The starting design is a 67-residue helical minibinder against a DUF7673 domain-containing protein from Hyphomicrobiales.

Target sequence: MEDRVRFALEKLLNVAHEDTGQGLRVANFLLAWWNAEVHGGFDLTDLSNVDPHIGEDMATIFTFLAREDDVVYPYDYRSEIEQIIGRWRPQAESA

Starting design: SNVTEEDVEQAKEVVRKISPDLTEDNVEYAARFMLEPLGLTVDEIRGMSDAVVSTLIKFALAIKAAN

All structures and binding outcomes here are computed predictions, not measurements.

The binder's helix 4 lies along a largely helical surface of the target. Its V52, T55 and L56 gather around target F62, its F59 sits among target L44, L47, M58, A59 and F62, and its A62, I63 and A66 continue the contact. From binder helix 2, F33 and L38 cover target A59, while the backbones of P37 and L38 hydrogen-bond to target R4. Binder L40 and E44 meet target T63 and R67, respectively. Each mutant is built on the baseline, meaning the best design so far.

## L40K

Binder L40, in a loop, rests against target T63. Computed against the baseline, L40K is strongly negative for binding. No reliable bound arrangement emerges, possibly because lysine trades a nonpolar contact for a positive charge near target R67.

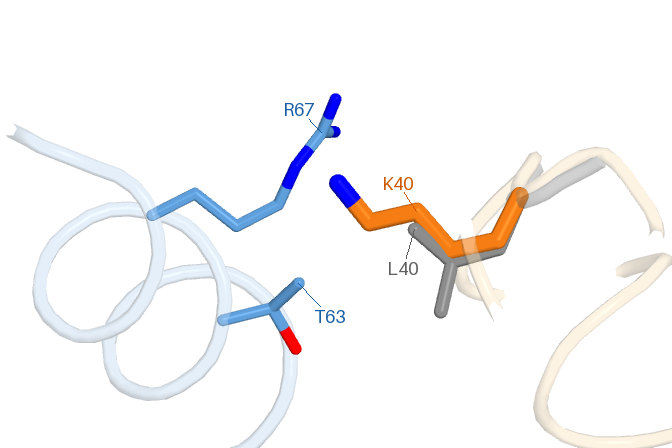
L40K, overlaid on the baseline pose near target T63 and R67, with the old side chain gray, the new one orange and target residues blue. Here and below, any dashes link polar atoms that lie close in one sampled model; a bond that most other predictions lack is treated as absent in the text.

## E44R

Binder E44, on helix 3, forms a salt bridge with target R67. Modelling places E44R far below the baseline. The mutant cannot be placed with confidence, and the likely cause is that reversing the charge turns attraction into repulsion.

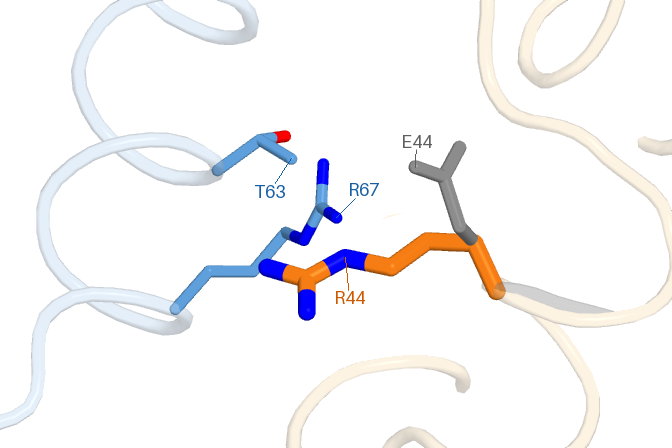
E44R, overlaid on the baseline pose, with target T63 and R67.

## M48F

Binder loop residue M48 only grazes target R67. M48F is predicted to enhance affinity, and becomes the baseline. The ring lies against target T63, A66 and R67, probably covering this patch better than flexible methionine does. Binder N67 also reaches target P52, while binder E44 loses its packing against target R67 but keeps the salt bridge.

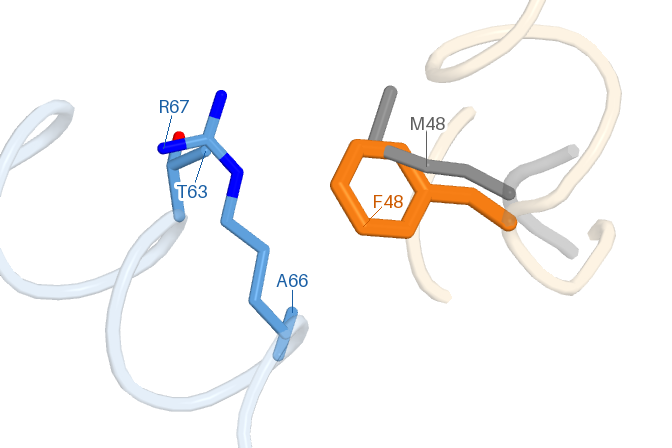
M48F with target T63, A66 and R67.

## T55A

Binder T55, on helix 4, touches target F62. In the model, T55A appears highly detrimental to binding. No dependable complex results, suggesting that alanine is too small to do threonine's share of covering the aromatic ring.

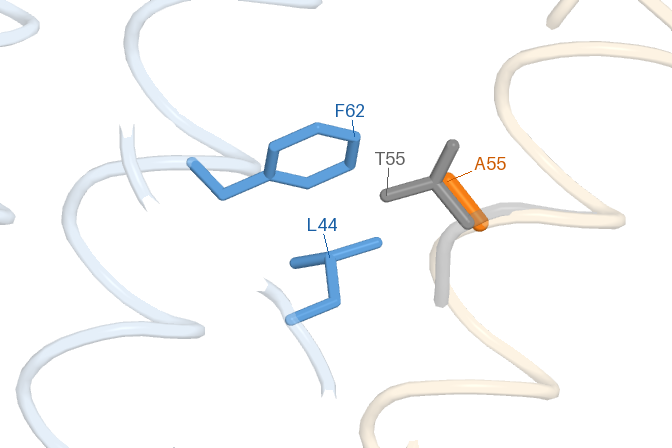
T55A with target L44 and F62.

## L38F

Binder L38 contacts target A59 and hydrogen-bonds through its backbone to target R4. The L38F mutant is expected to lose affinity. The ring spreads over target A59, T60 and T63, but the bond to R4 disappears and contacts shift elsewhere. The extra bulk may push the binder's backbone out of position.

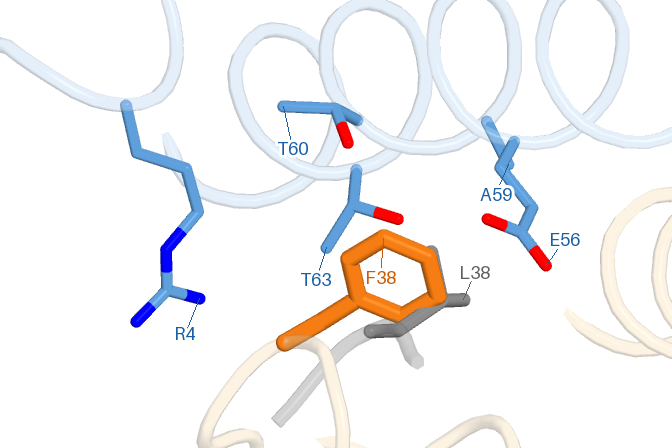
L38F with target R4, E56, A59, T60 and T63.

## L40I

Binder L40, against target T63, is replaced by its isomer isoleucine. The computed effect is strongly positive for binding, and L40I joins the baseline. I40 still meets target T63, which binder F48 no longer touches, and the backbone of binder G39 gains a hydrogen bond to target R67. Branching close to the backbone may hold the loop in a shape that permits this bond.

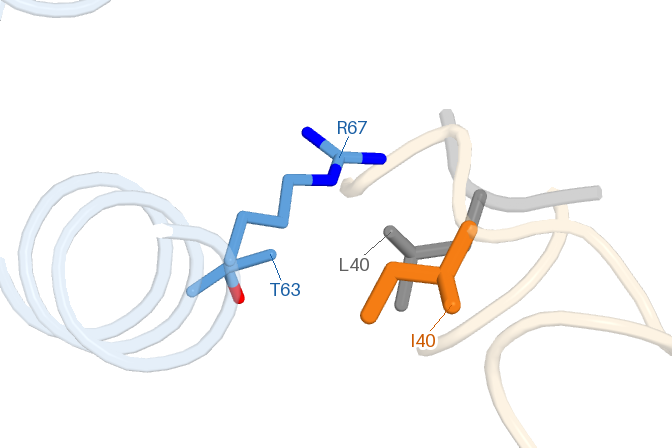
L40I with target T63 and R67.

## F33G

Binder F33, on helix 2, lies against target E56 and A59. The prediction puts F33G far below the baseline. Glycine makes no lasting contact with the target, and binder V52, I63 and N67 lose contacts too. Removing the ring presumably leaves a gap, and glycine may also loosen the helix.

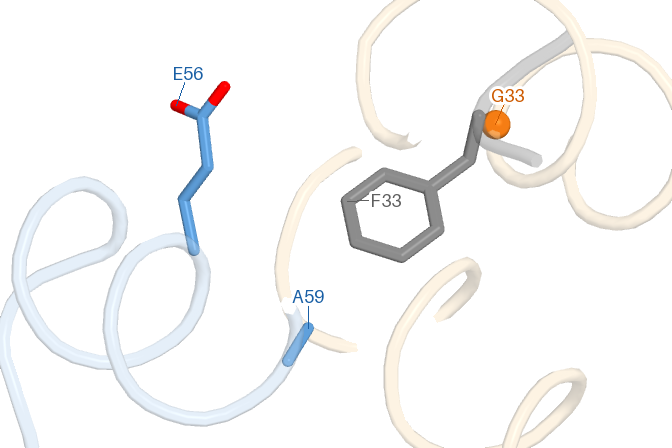
F33G with target E56 and A59.

## L38I

Binder L38, which covers target A59 and bonds to target R4, becomes isoleucine. L38I is predicted to roughly preserve affinity, and the baseline keeps leucine. I38 retains both interactions and adds target T63, to no evident benefit. An aliphatic side chain of this size seems to suffice with either branching.

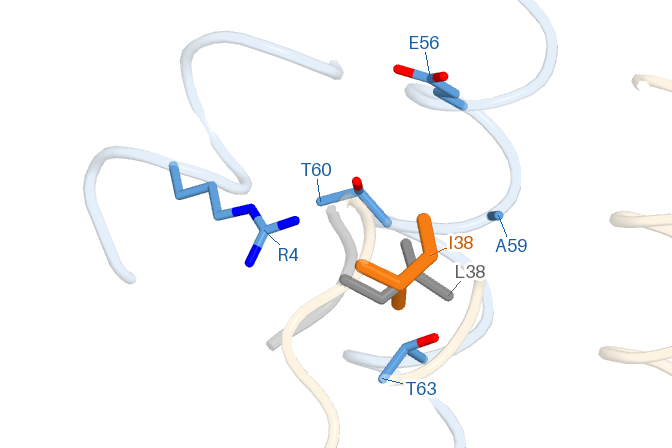
L38I with target R4, E56, A59, T60 and T63.

## A66W

Binder A66, at the end of helix 4, touches target P52. A66W appears very detrimental to modelled binding. Tryptophan contacts target S48, V50, D51 and P52 and hydrogen-bonds to the backbones of S48 and V50, while binder N67 loses target P52. These richer contacts do not explain the drop.

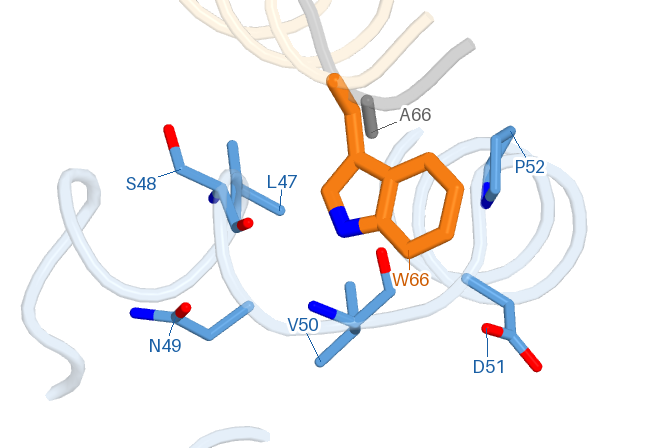
A66W with target residues L47 through P52.

## F59W+A66W

Binder F59 sits among target L47, M58, A59 and F62, and binder A66 beside target P52. The F59W+A66W mutant is expected to lose a great deal of affinity. W59 adds target F29 and L44 and bonds to the target G55 backbone, while W66 spans target S48 to P52. The bond from binder G39 to target R67 is lost, as is binder N67's contact with target P52. Since A66W fares badly alone, the effect of F59W is unresolved.

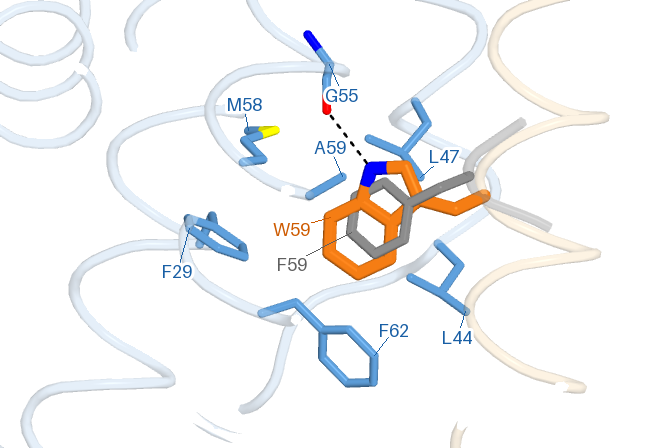
F59W with target F29, L44, L47, G55, M58, A59 and F62.

## F59P

Proline replaces binder F59 in the hydrophobic pocket formed by target L47, M58, A59 and F62. Computed against the baseline, F59P is sharply negative for binding. The model finds no convincing placement. Proline lacks the backbone NH that a helix needs, so it probably distorts helix 4 as well as underfilling the pocket.

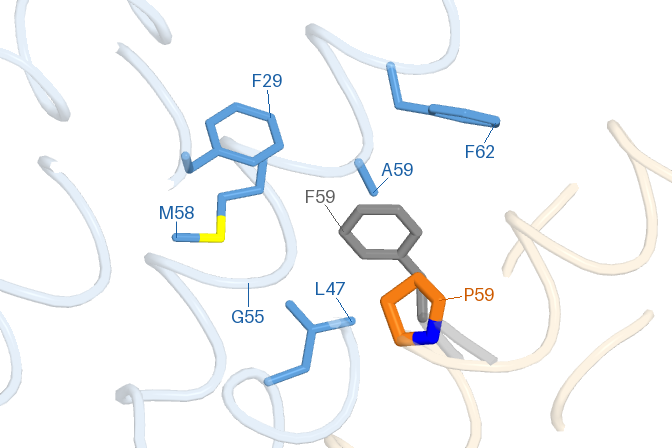
F59P, overlaid on the baseline pose, with target F29, L47, G55, M58, A59 and F62.

## F59Y

This replacement adds a hydroxyl to binder F59, in the same pocket. Modelling places F59Y below the baseline. Tyrosine keeps the pocket contacts and adds target L44, but binder G39 loses its bond to target R67. Burying a polar group among nonpolar side chains is a plausible cost.

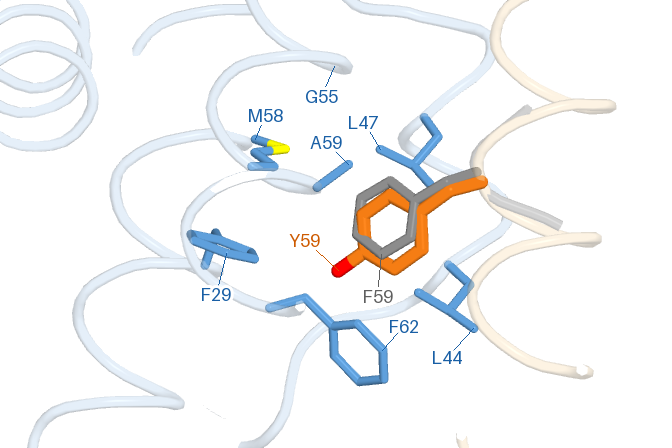
F59Y with target F29, L44, L47, G55, M58, A59 and F62.

## F59M

Binder F59 exchanges its ring, set against target L47, M58, A59 and F62, for a flexible nonpolar chain. F59M is predicted to enhance affinity and is carried forward. Methionine touches the same residues, and binder A66 gains target S48. It may adapt to the pocket more easily, letting helix 4 settle.

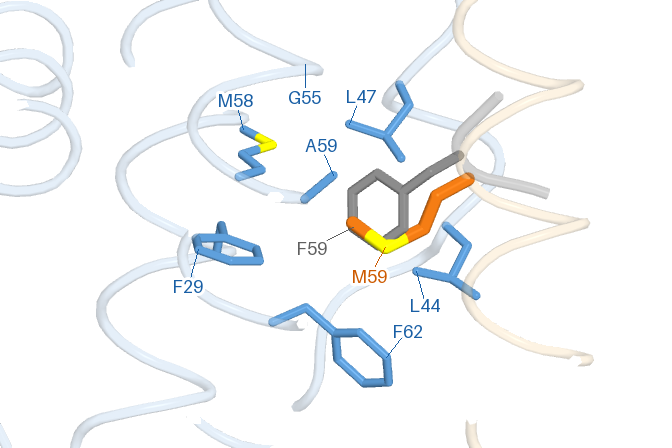
F59M with target F29, L44, L47, G55, M58, A59 and F62.

## F33V

Binder F33, covering target E56 and A59, becomes valine. In the model, F33V appears detrimental to binding. V33 has no consistent contact with the target, although helix 4 picks up contacts with target L44 and E56. Taken with F33G, this suggests that the position needs reach as well as hydrophobicity.

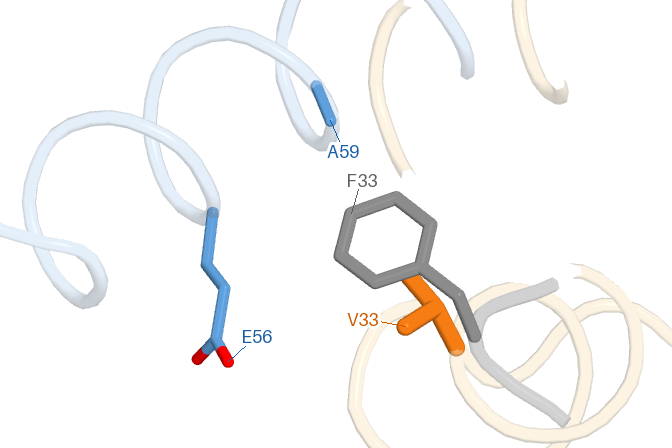
F33V with target E56 and A59.

## M59L+A66S

Binder M59 fills the hydrophobic pocket, and binder A66 touches target S48. The M59L+A66S mutant is expected to lose affinity by a wide margin. It yields no trustworthy pose. Branched leucine may fit the pocket poorly, or serine may weaken the helix end, but neither is tested alone.

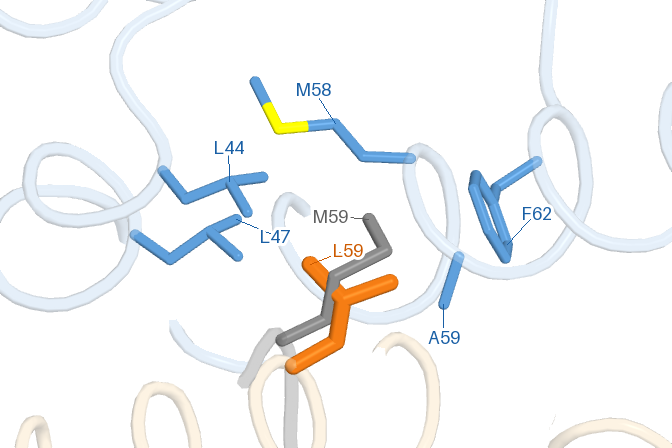
M59L with target L44, L47, M58, A59 and F62.

## K58Q+A62H

On binder helix 4, K58 touches target L44 and A62 touches target L47. The computed effect of K58Q+A62H is positive for binding, and both replacements enter the baseline. Q58 stays against L44, while H62 contacts target L44, T45 and L47 and makes backbone and side-chain hydrogen bonds to target S48. These bonds at the pocket's polar rim could explain the gain, though the credit cannot be divided between the replacements.

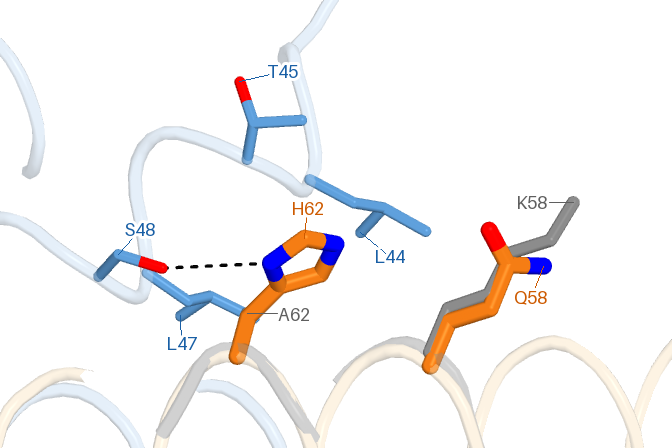
K58Q+A62H with target L44, T45, L47 and S48.

## L38D

Binder L38, with its side chain on target A59 and its backbone bonded to target R4, becomes aspartate. The prediction puts L38D below the baseline. D38 keeps the backbone bond but loses A59 and forms no salt bridge with R4. A short, charged side chain is probably poor cover for this nonpolar spot.

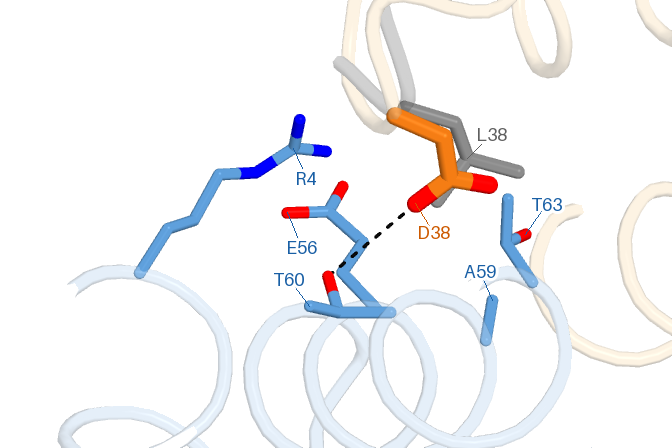
L38D with target R4, E56, A59, T60 and T63.

## M59E+H62E

Binder M59 occupies the pocket, and binder H62 bonds to target S48 at its rim. M59E+H62E is predicted to reduce affinity severely. No credible complex is found. Burying a carboxylate in the pocket is a likely penalty, though losing the histidine may matter too.

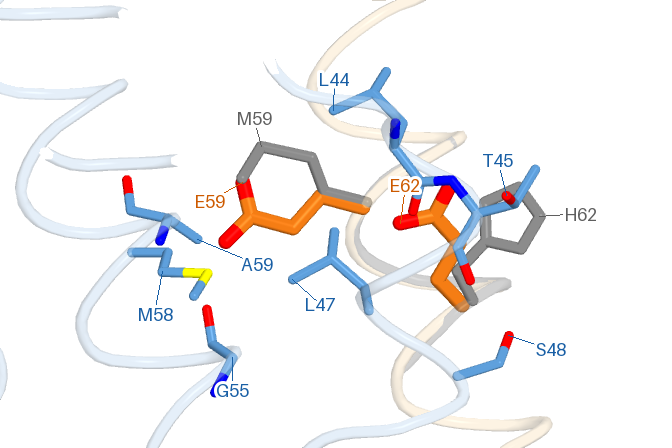
M59E+H62E, overlaid on the baseline pose, with target L44, T45, L47, S48, G55, M58 and A59.

## What the target wants

The best design overall is L40I+M48F+K58Q+F59M+A62H. Its predicted binding is far better than that of the starting design, and its interface is modelled with confidence.

Final design: SNVTEEDVEQAKEVVRKISPDLTEDNVEYAARFMLEPLGITVDEIRGFSDAVVSTLIQMALHIKAAN

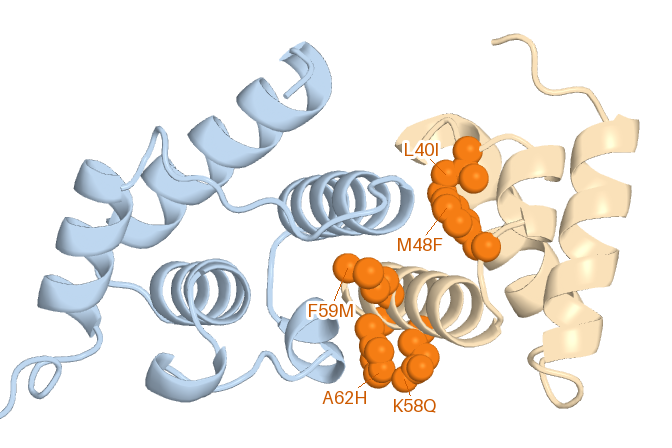
The final complex, with the target pale blue, the binder pale orange and side chains that differ from the start as orange spheres.

The predictions favor a nonpolar residue at binder position 59 for the pocket of target L47, M58, A59 and F62, with methionine ahead of phenylalanine and tyrosine behind both. Nearby, they favor keeping binder T55 against target F62, and the binder pair Q58 and H62 along the rim from target L44 to S48.

Across target A59, they favor the long reach of binder F33 and leucine or isoleucine at position 38, with the backbone bond to target R4 intact. Around target T63 and R67, they favor isoleucine at binder position 40, an acid at 44 and an aromatic ring at 48.

On the binder, the predictions argue against positive charge at 40 or 44, smaller side chains at 33 or 55, phenylalanine or aspartate at 38, proline at 59, paired acids at 59 and 62, and tryptophan at 66. Extra contacts alone are a poor guide: several bulky replacements touch more of the target yet are predicted to bind less well.